A tryptophan sits next to last in the chain of the target, a DUF4440 domain-containing protein from Hyphomicrobiales. It belongs to a group of strands that offer a binder hydrophobic side chains bordered by charged ones.

Target sequence: MSFRSHTRVLIFVAALAVTTPAIAEDAKVTAQAAADRWDQSFNAGDMDALSRLYGPDAEVVTKGAPLADGPGIQTYFANLKSKGFADHKVTVQSAKAKGDLLIASGRWEASGPGDGGARKVFSGNWVNVLERQGDGWRTVLHTWN

The starting design is a 65-residue minibinder: SEEEELEAEVEELLEIILEYGAGNYEDPEEEDEEGRGAAEEESAERRSIIRRVLRKILRRIRRRR

Modelled complex:
């Protein structure tokens, strides 16, 4: 009985399965690193470092306010920091590479003043579109809810 | 045409973003009509803005090619 000759088909299938997870993890790892740099810059109050994470013509689409772009992005997040938002953390849940773009999503959370001034944790859905520019990735669209 | 390809790519990227839940309104149908209507309008405006931004991004990228 030559059951071992049919095992060669299983090896072929296993090889295909290995390649798919590695591609997805590279995009997600890249997006998480970008999110970590953003968190570090915002939490440190380093708005110059934060602004350098955005590409030219990047736009921030806020929940219920006008679009922030150019110097307005730095001003917008500096204002949030001055209001007491801290401990910002993005956890990337999904990422997809498409040519020179990387579309990433996940959850954000931050501590800040709630109603009456008591500290609370805020959270929501987070999206970044990143563009390959030079040796790195820059945010070109940032939105959340 | 180039414009048709551009618009198709814009819609593809928007679909990815909406699948992630950030570009959609989060209006539970259980809310009253007043609350649901406002959430739907805000979501539609946000999607329109995102579409415009994606178009700008893709035009810039294509000019570099």
């Amino acid at each position: 009985m030559s059951f071992r000759s049919h095992t060669r088909v299983l090896i072929f299938v296993a090889a295909l399965a290995v390649t798919t997870p590695a591609i997805a993890e590279d995009a997600k790892v890249t997006a998480q690193a970008a999110a970590d740099r953003w968190d570090q810059s915002f939490n440190a109050g380093d708005m110059d470092a934060l602004s350098r994470l955005y590409g030219p013509d990047a736009e921030v689409v806020t929940k219920g306010a006008p679009l922030a772009d150019g110097p307005g992005i730095q001003t917008y997040f500096a204002n949030l920091k001055s209001k007491g938002f801290a401990d910002h953390k993005v956890t990337v849940q999904s990422a997809k590479a498409k040519g020179d773009l990387l579309i990433a999503s996940g959850r954000w959370e931050a501590s800040g003043p709630g109603d009456g001034g008591a500290r609370k944790v805020f959270s929501g859905n987070w999206v970044n579109v990143l563009e390959r520019q030079g040796d790195g990735w820059r945010t070109v669209l940032h939105t959340w809810n | 045409s180039e414009e048709e390809e551009l618009e198709a790519e814009v819609e593809e990227l928007l679909e990815i973003i909406l699948e992630y839940g950030a570009g959609n309104y989060e209006d539970p149908e259980e809310e009253d009509e007043e609350g649901r209507g406002a959430a739907e309008e805000e979501s539609a405006e946000r999607r329109s803005i995102i579409r415009r931004v994606l178009r700008k991004i893709l035009r810039r990228i294509r000019r570099r090619r």

The binder's first helix lies against target Lys98, Ile103 and Val127, and the following loop approaches Asn145. Its second helix runs from the tryptophan, Trp144, past Leu141 and Val140 to Glu131. Each variant is compared with the parent, the best design so far. All structures and outcomes here are computed, and none has been measured in a laboratory.

## Variant 1

With p.Ala22Val, the design ranks better. In the binder's loop, Ala22 touches only target Val127, whereas valine also reaches Asn125, Thr143 and Trp144. Its branched side chain probably fills space that a methyl group leaves empty. Although binder Tyr20 loses contact with target Ile103, and binder Ile57 with target Leu101, this variant becomes the parent.

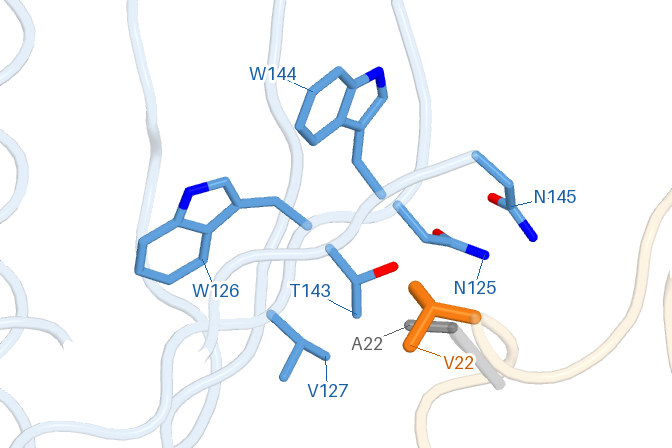
The p.Ala22Val site near target Asn125, Val127, Thr143 and Trp144, with the old side chain gray, the new one orange and target residues blue. Throughout, dashed lines are the polar contacts of just the one model drawn; only those that persist from model to model count as bonds in the text.

## Variant 2

The substitution p.Tyr20Phe ranks about the same. This first-helix ring still rests on target Ser105 and Val127 but no longer touches Ser94. The hydroxyl seems dispensable, and the parent stays.

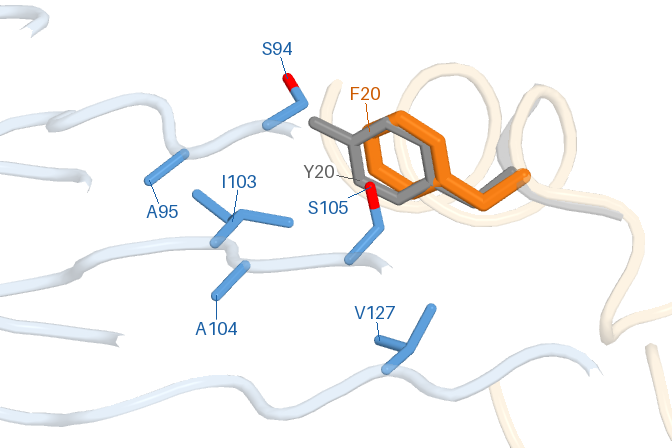
A view of p.Tyr20Phe with target Ser94, Ser105 and Val127.

## Variant 3

Together, p.Gly21Val + p.Arg64Lys leave the ranking level. Loop position 21 trades a backbone hydrogen bond to target Asn145 for contact with Val127, while binder Val22 loses Val127, Thr143 and Trp144. In the second helix, Lys64 keeps arginine's salt bridge to target Glu131 but not to Asp100. Gains and losses may cancel, and neither substitution is kept.

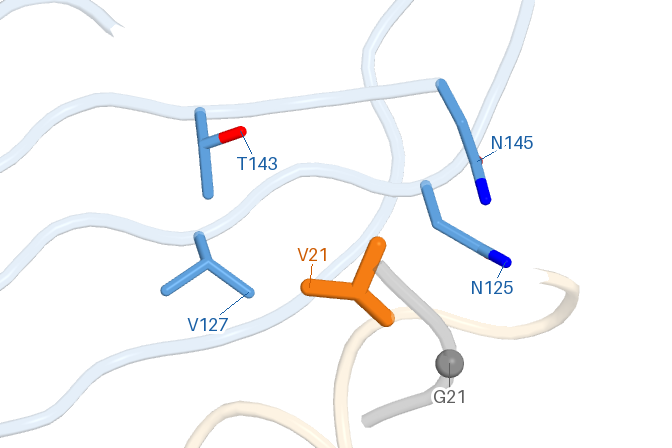
The p.Gly21Val site beside target Val127 and Asn145.

## Variant 4

For p.Arg46Leu, the ranking hardly moves. Arg46, in the binder's second helix, hydrogen-bonds to target Thr143 and the Trp144 backbone; leucine merely grazes Val61. Binder Glu12 and Glu42 gain contacts with target Lys98 and Lys63, respectively, which might compensate. The parent retains arginine.

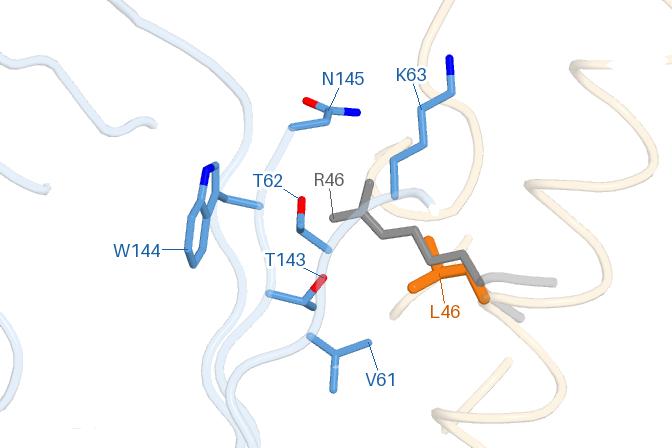
Target Val61, Thr143 and Trp144 around p.Arg46Leu.

## Variant 5

The p.Ile57Val variant ties with the parent. Both second-helix side chains meet target Val140, and binder Ile50 now touches target Leu141. A smaller hydrophobic residue apparently suffices, but it is not adopted.

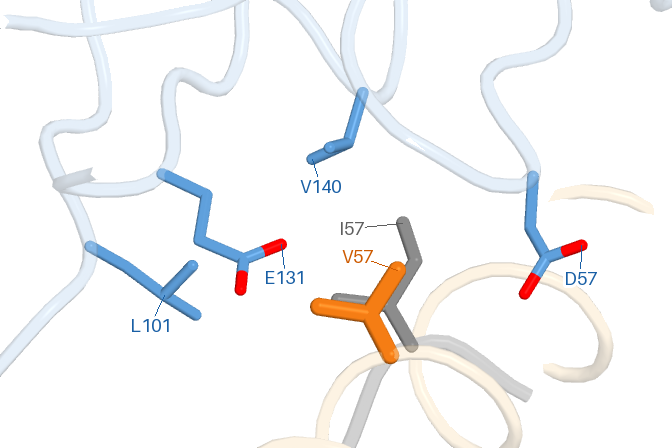
The p.Ile57Val substitution opposite target Val140.

## Variant 6

Introducing p.Arg60Ser makes no appreciable difference. From the second helix, Arg60 forms salt bridges with target Asp57 and Glu131, leans on Pro56 and hydrogen-bonds to its backbone. Serine offers just a hydrogen bond to Asp57, and binder Lys56 loses its packing against that aspartate. A small polar residue seems adequate at this acidic edge, though Arg60 stays.

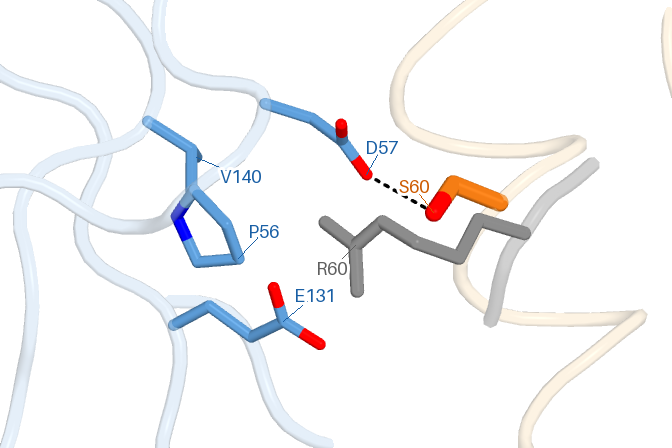
A close-up of p.Arg60Ser with target Pro56, Asp57 and Glu131.

## Variant 7

The pair p.Ile61Asn + p.Arg65Tyr ranks worse and is dropped. Ile61, late in the second helix, lies against target Leu101 and Glu131; asparagine replaces this with a hydrogen bond to Glu131. Binder Arg60 also lets go of target Pro56, though some contacts form elsewhere. Neither residue at the binder's terminal position steadily touches the target, so lost hydrophobic packing at 61 is a plausible cause, but the substitutions are not separated.

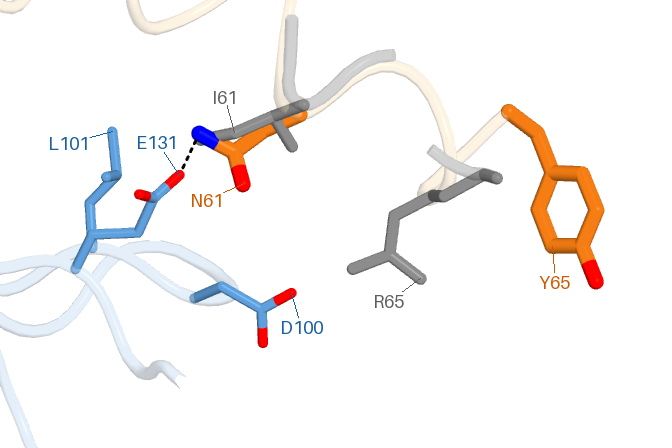
The sites of p.Ile61Asn + p.Arg65Tyr with target Asp100, Leu101 and Glu131.

## Variant 8

With p.Ile49Phe, the ranking holds steady. This second-helix position shifts from target Val61 and Pro66 to Ala65 and Leu67, and binder Arg52 loses its salt bridge to target Glu59. The ring appears to find room without a net benefit, so the parent is unchanged.

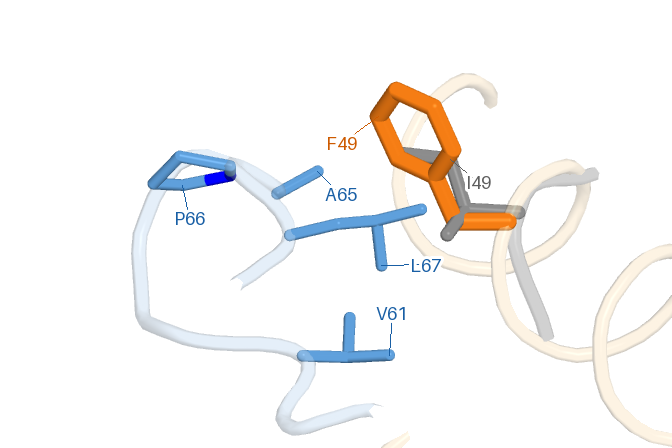
The p.Ile49Phe site among target Val61, Ala65, Pro66 and Leu67.

## Variant 9

The substitution p.Arg60Ile ranks far worse and is discarded. The binder adopts a different pose, with isoleucine against target Glu131 and Val140 and arginine's polar bonds gone. Since serine is tolerated, losing the salt bridges cannot be the whole explanation. More likely, a branched hydrophobic side chain suits these acidic surroundings poorly.

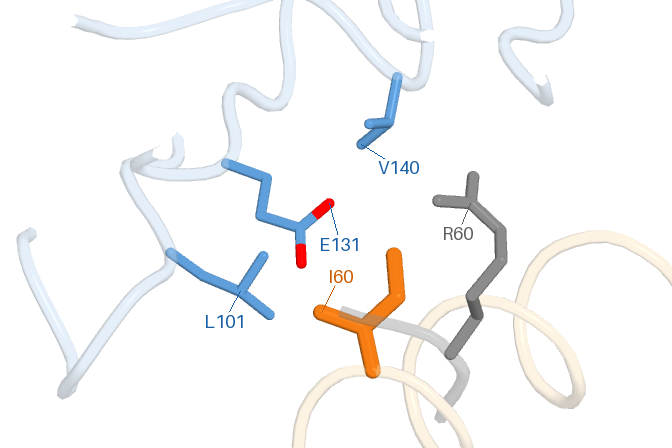
The p.Arg60Ile site near target Leu101, Glu131 and Val140, with the old binder laid onto the new pose.

## Variant 10

Combining p.Tyr20Lys + p.Ile49Glu gives a design that ranks better. Lys20 keeps tyrosine's contacts with target Ser105 and Val127 but loses Ser94, while Glu49 touches Val61 and Pro66 as isoleucine does. Binder Lys56 gains a hydrogen bond to the target's Asp57 backbone and packs against Glu59.

Lysine and glutamate can pack through their carbon stems while leaving their charges in water, which may suit these positions. The contacts do not show which substitution matters, and both pass into the new parent.

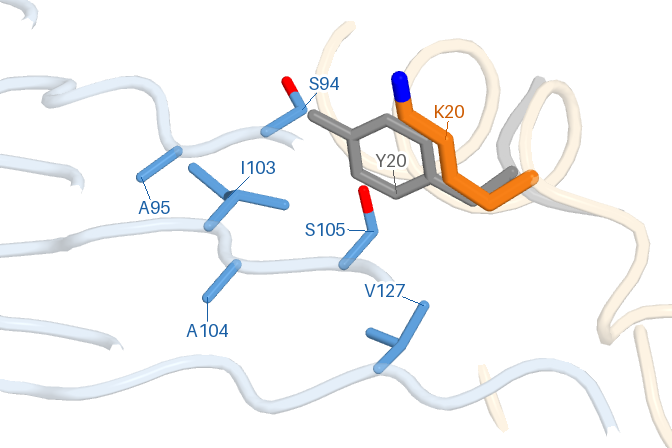
A view of p.Tyr20Lys with target Ser94, Ser105 and Val127.

## Variant 11

The combination p.Val22Ala + p.Glu45Arg ranks worse. Alanine keeps target Val127 but gives up Asn125, Thr143 and Trp144. In the second helix, Glu45 has no lasting target contact, whereas arginine hydrogen-bonds to the Thr62 backbone. The smaller loop residue is the likelier cause, given variant 1, and the parent stands.

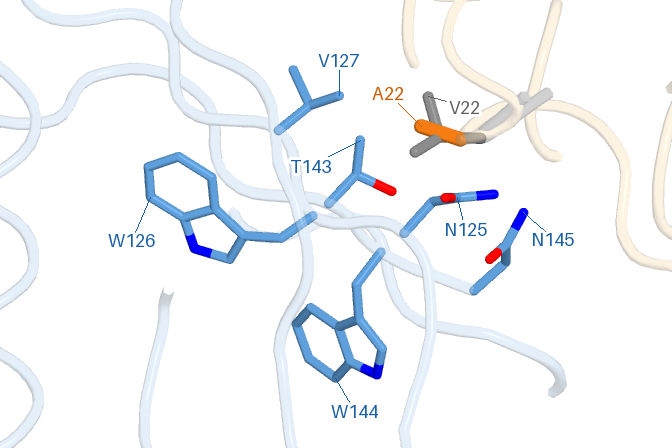
The p.Val22Ala site with target Asn125, Val127, Thr143 and Trp144.

## Variant 12

With p.Val22Ala + p.Glu42Asp, the design ranks worse than the parent and is set aside. Here alanine keeps none of valine's contacts. Second-helix position 42 has no stable hold on the target with either acidic residue, which again suggests that loop packing makes the difference.

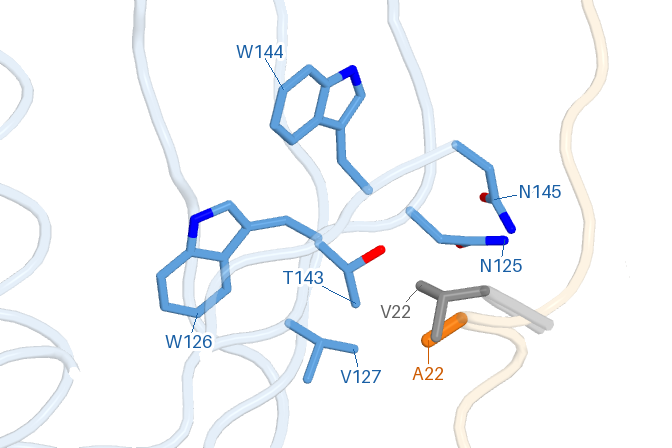
Target Asn125, Val127, Thr143 and Trp144 around p.Val22Ala.

## Variant 13

Pairing p.Val22Ala + p.Glu26Pro ranks worse. Ala22 touches target Val127 and forms a backbone hydrogen bond to Asn145, while loop position 26 makes no steady contact before or after. Binder Lys20 gains a hydrogen bond to target Ser94, and binder Tyr25 leaves target Lys63. The new bonds apparently cannot replace valine's packing, although proline may also alter the loop. Neither substitution goes forward.

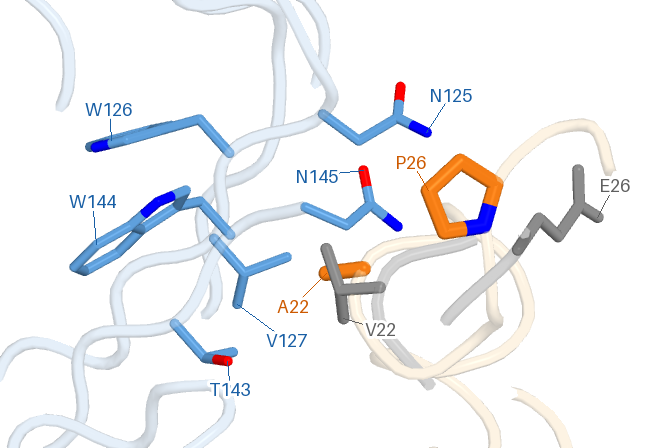
The sites of p.Val22Ala + p.Glu26Pro with target Val127, Trp144 and Asn145.

## Variant 14

The p.Val53Ile variant ranks on a par with the parent. Either second-helix residue sits against target Glu59 and Leu141. Binder Glu49 loses target Val61, and binder Lys56 loses packing on Glu59, so the extra carbon may simply nudge its neighbours. Valine stays.

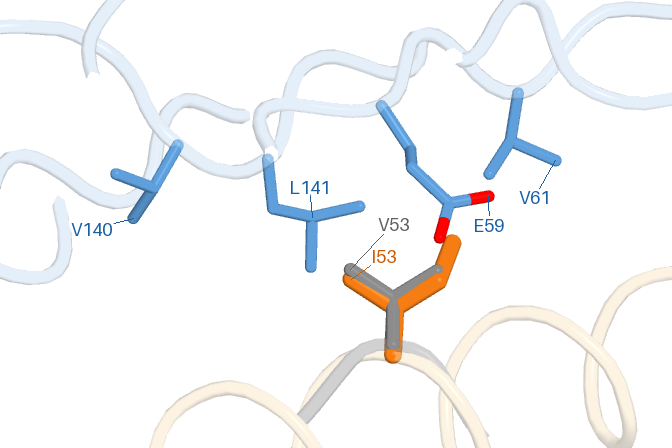
The p.Val53Ile substitution facing target Glu59 and Leu141.

## Variant 15

On its own, p.Glu45Arg leaves the ranking about where it is and is not kept. Unlike glutamate, arginine hydrogen-bonds to the backbones of target Thr62 and Gly64, perhaps gaining little because these groups can also bond to water. This strengthens the case against Ala22 in variant 11.

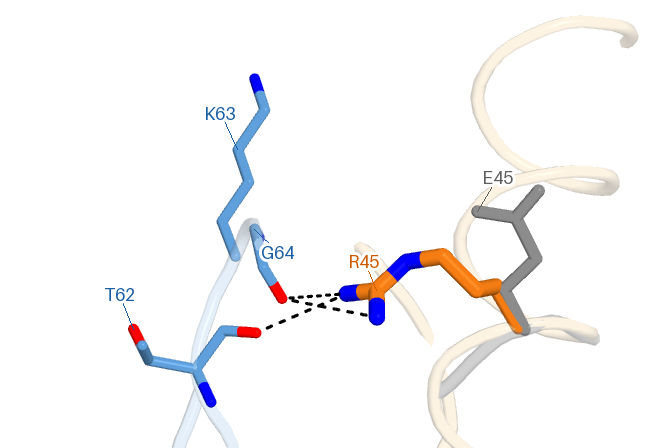
A close-up of p.Glu45Arg with target Thr62, Lys63 and Gly64.

## Variant 16

For p.Leu13Val, the ranking is essentially unchanged. Valine preserves the first helix's contacts with target Lys98 and Ile103. Binder Glu12, Ile17 and Leu58 gain packing on target Lys98, Val129 and Leu101, respectively. Either hydrophobic size seems to fit, and Leu13 remains.

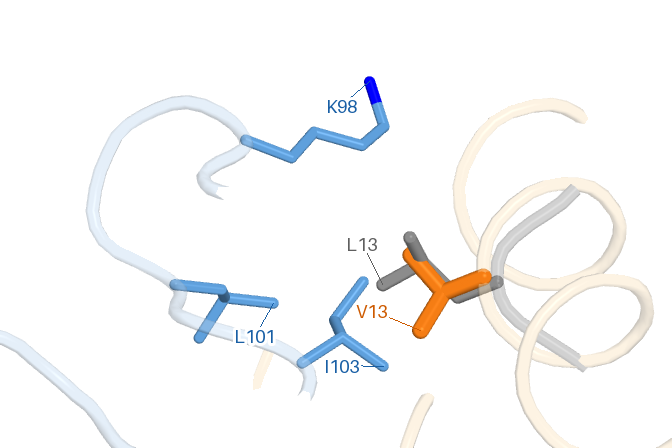
The p.Leu13Val site beside target Lys98 and Ile103.

## Variant 17

The substitution p.Tyr25Phe ranks no better and no worse. In the binder's loop, both rings lie against target Lys63, suggesting that the hydroxyl adds little. Tyrosine is retained.

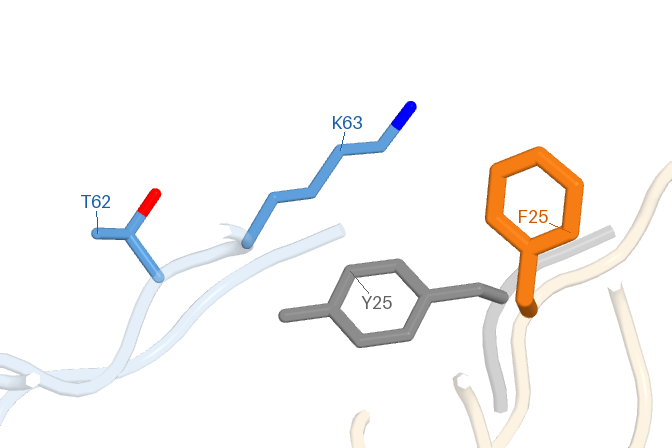
Target Thr62 and Lys63 near p.Tyr25Phe.

## The resulting design

The best design overall is variant 10, carrying p.Tyr20Lys + p.Ala22Val + p.Ile49Glu. It ranks far better than the starting design, and its interface is predicted with confidence.

Final sequence: SEEEELEAEVEELLEIILEKGVGNYEDPEEEDEEGRGAAEEESAERRSEIRRVLRKILRRIRRRR

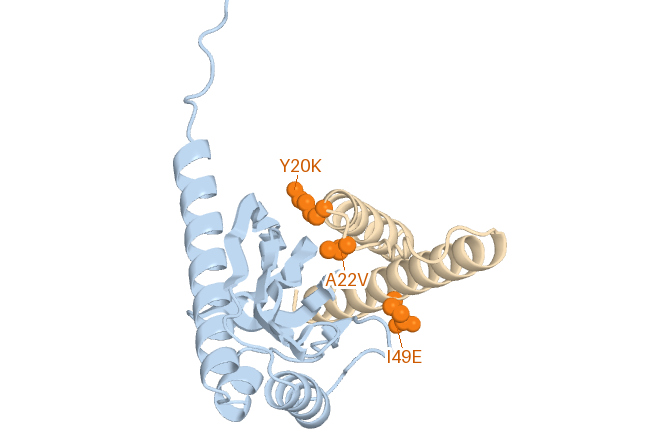
The whole final complex, with the target pale blue, the binder pale orange and side chains that differ from the start as orange spheres.

## What this target wants

The predictions most clearly favor valine over alanine at binder position 22, facing target Asn125, Val127, Thr143 and Trp144. Hydrophobic side chains also carry the modelled interface at binder 13 and 17, against target Ile103 and Val127, and at 53, 57 and 61, against Leu141, Val140 and Leu101. Small size changes are tolerated at 13, 53 and 57. Lys20 and Glu49 are favored as a pair.

Around this core, binder Glu12 pairs with target Lys98, and the basic residues at 52, 56, 60 and 64 meet the target's acidic edge. Position 60 accepts either arginine or serine, and adding hydrogen bonds at 45 or removing them at 46 changes little. The predictions argue against isoleucine at 60, against shrinking Val22 to alanine and, less certainly, against replacing Ile61 with asparagine.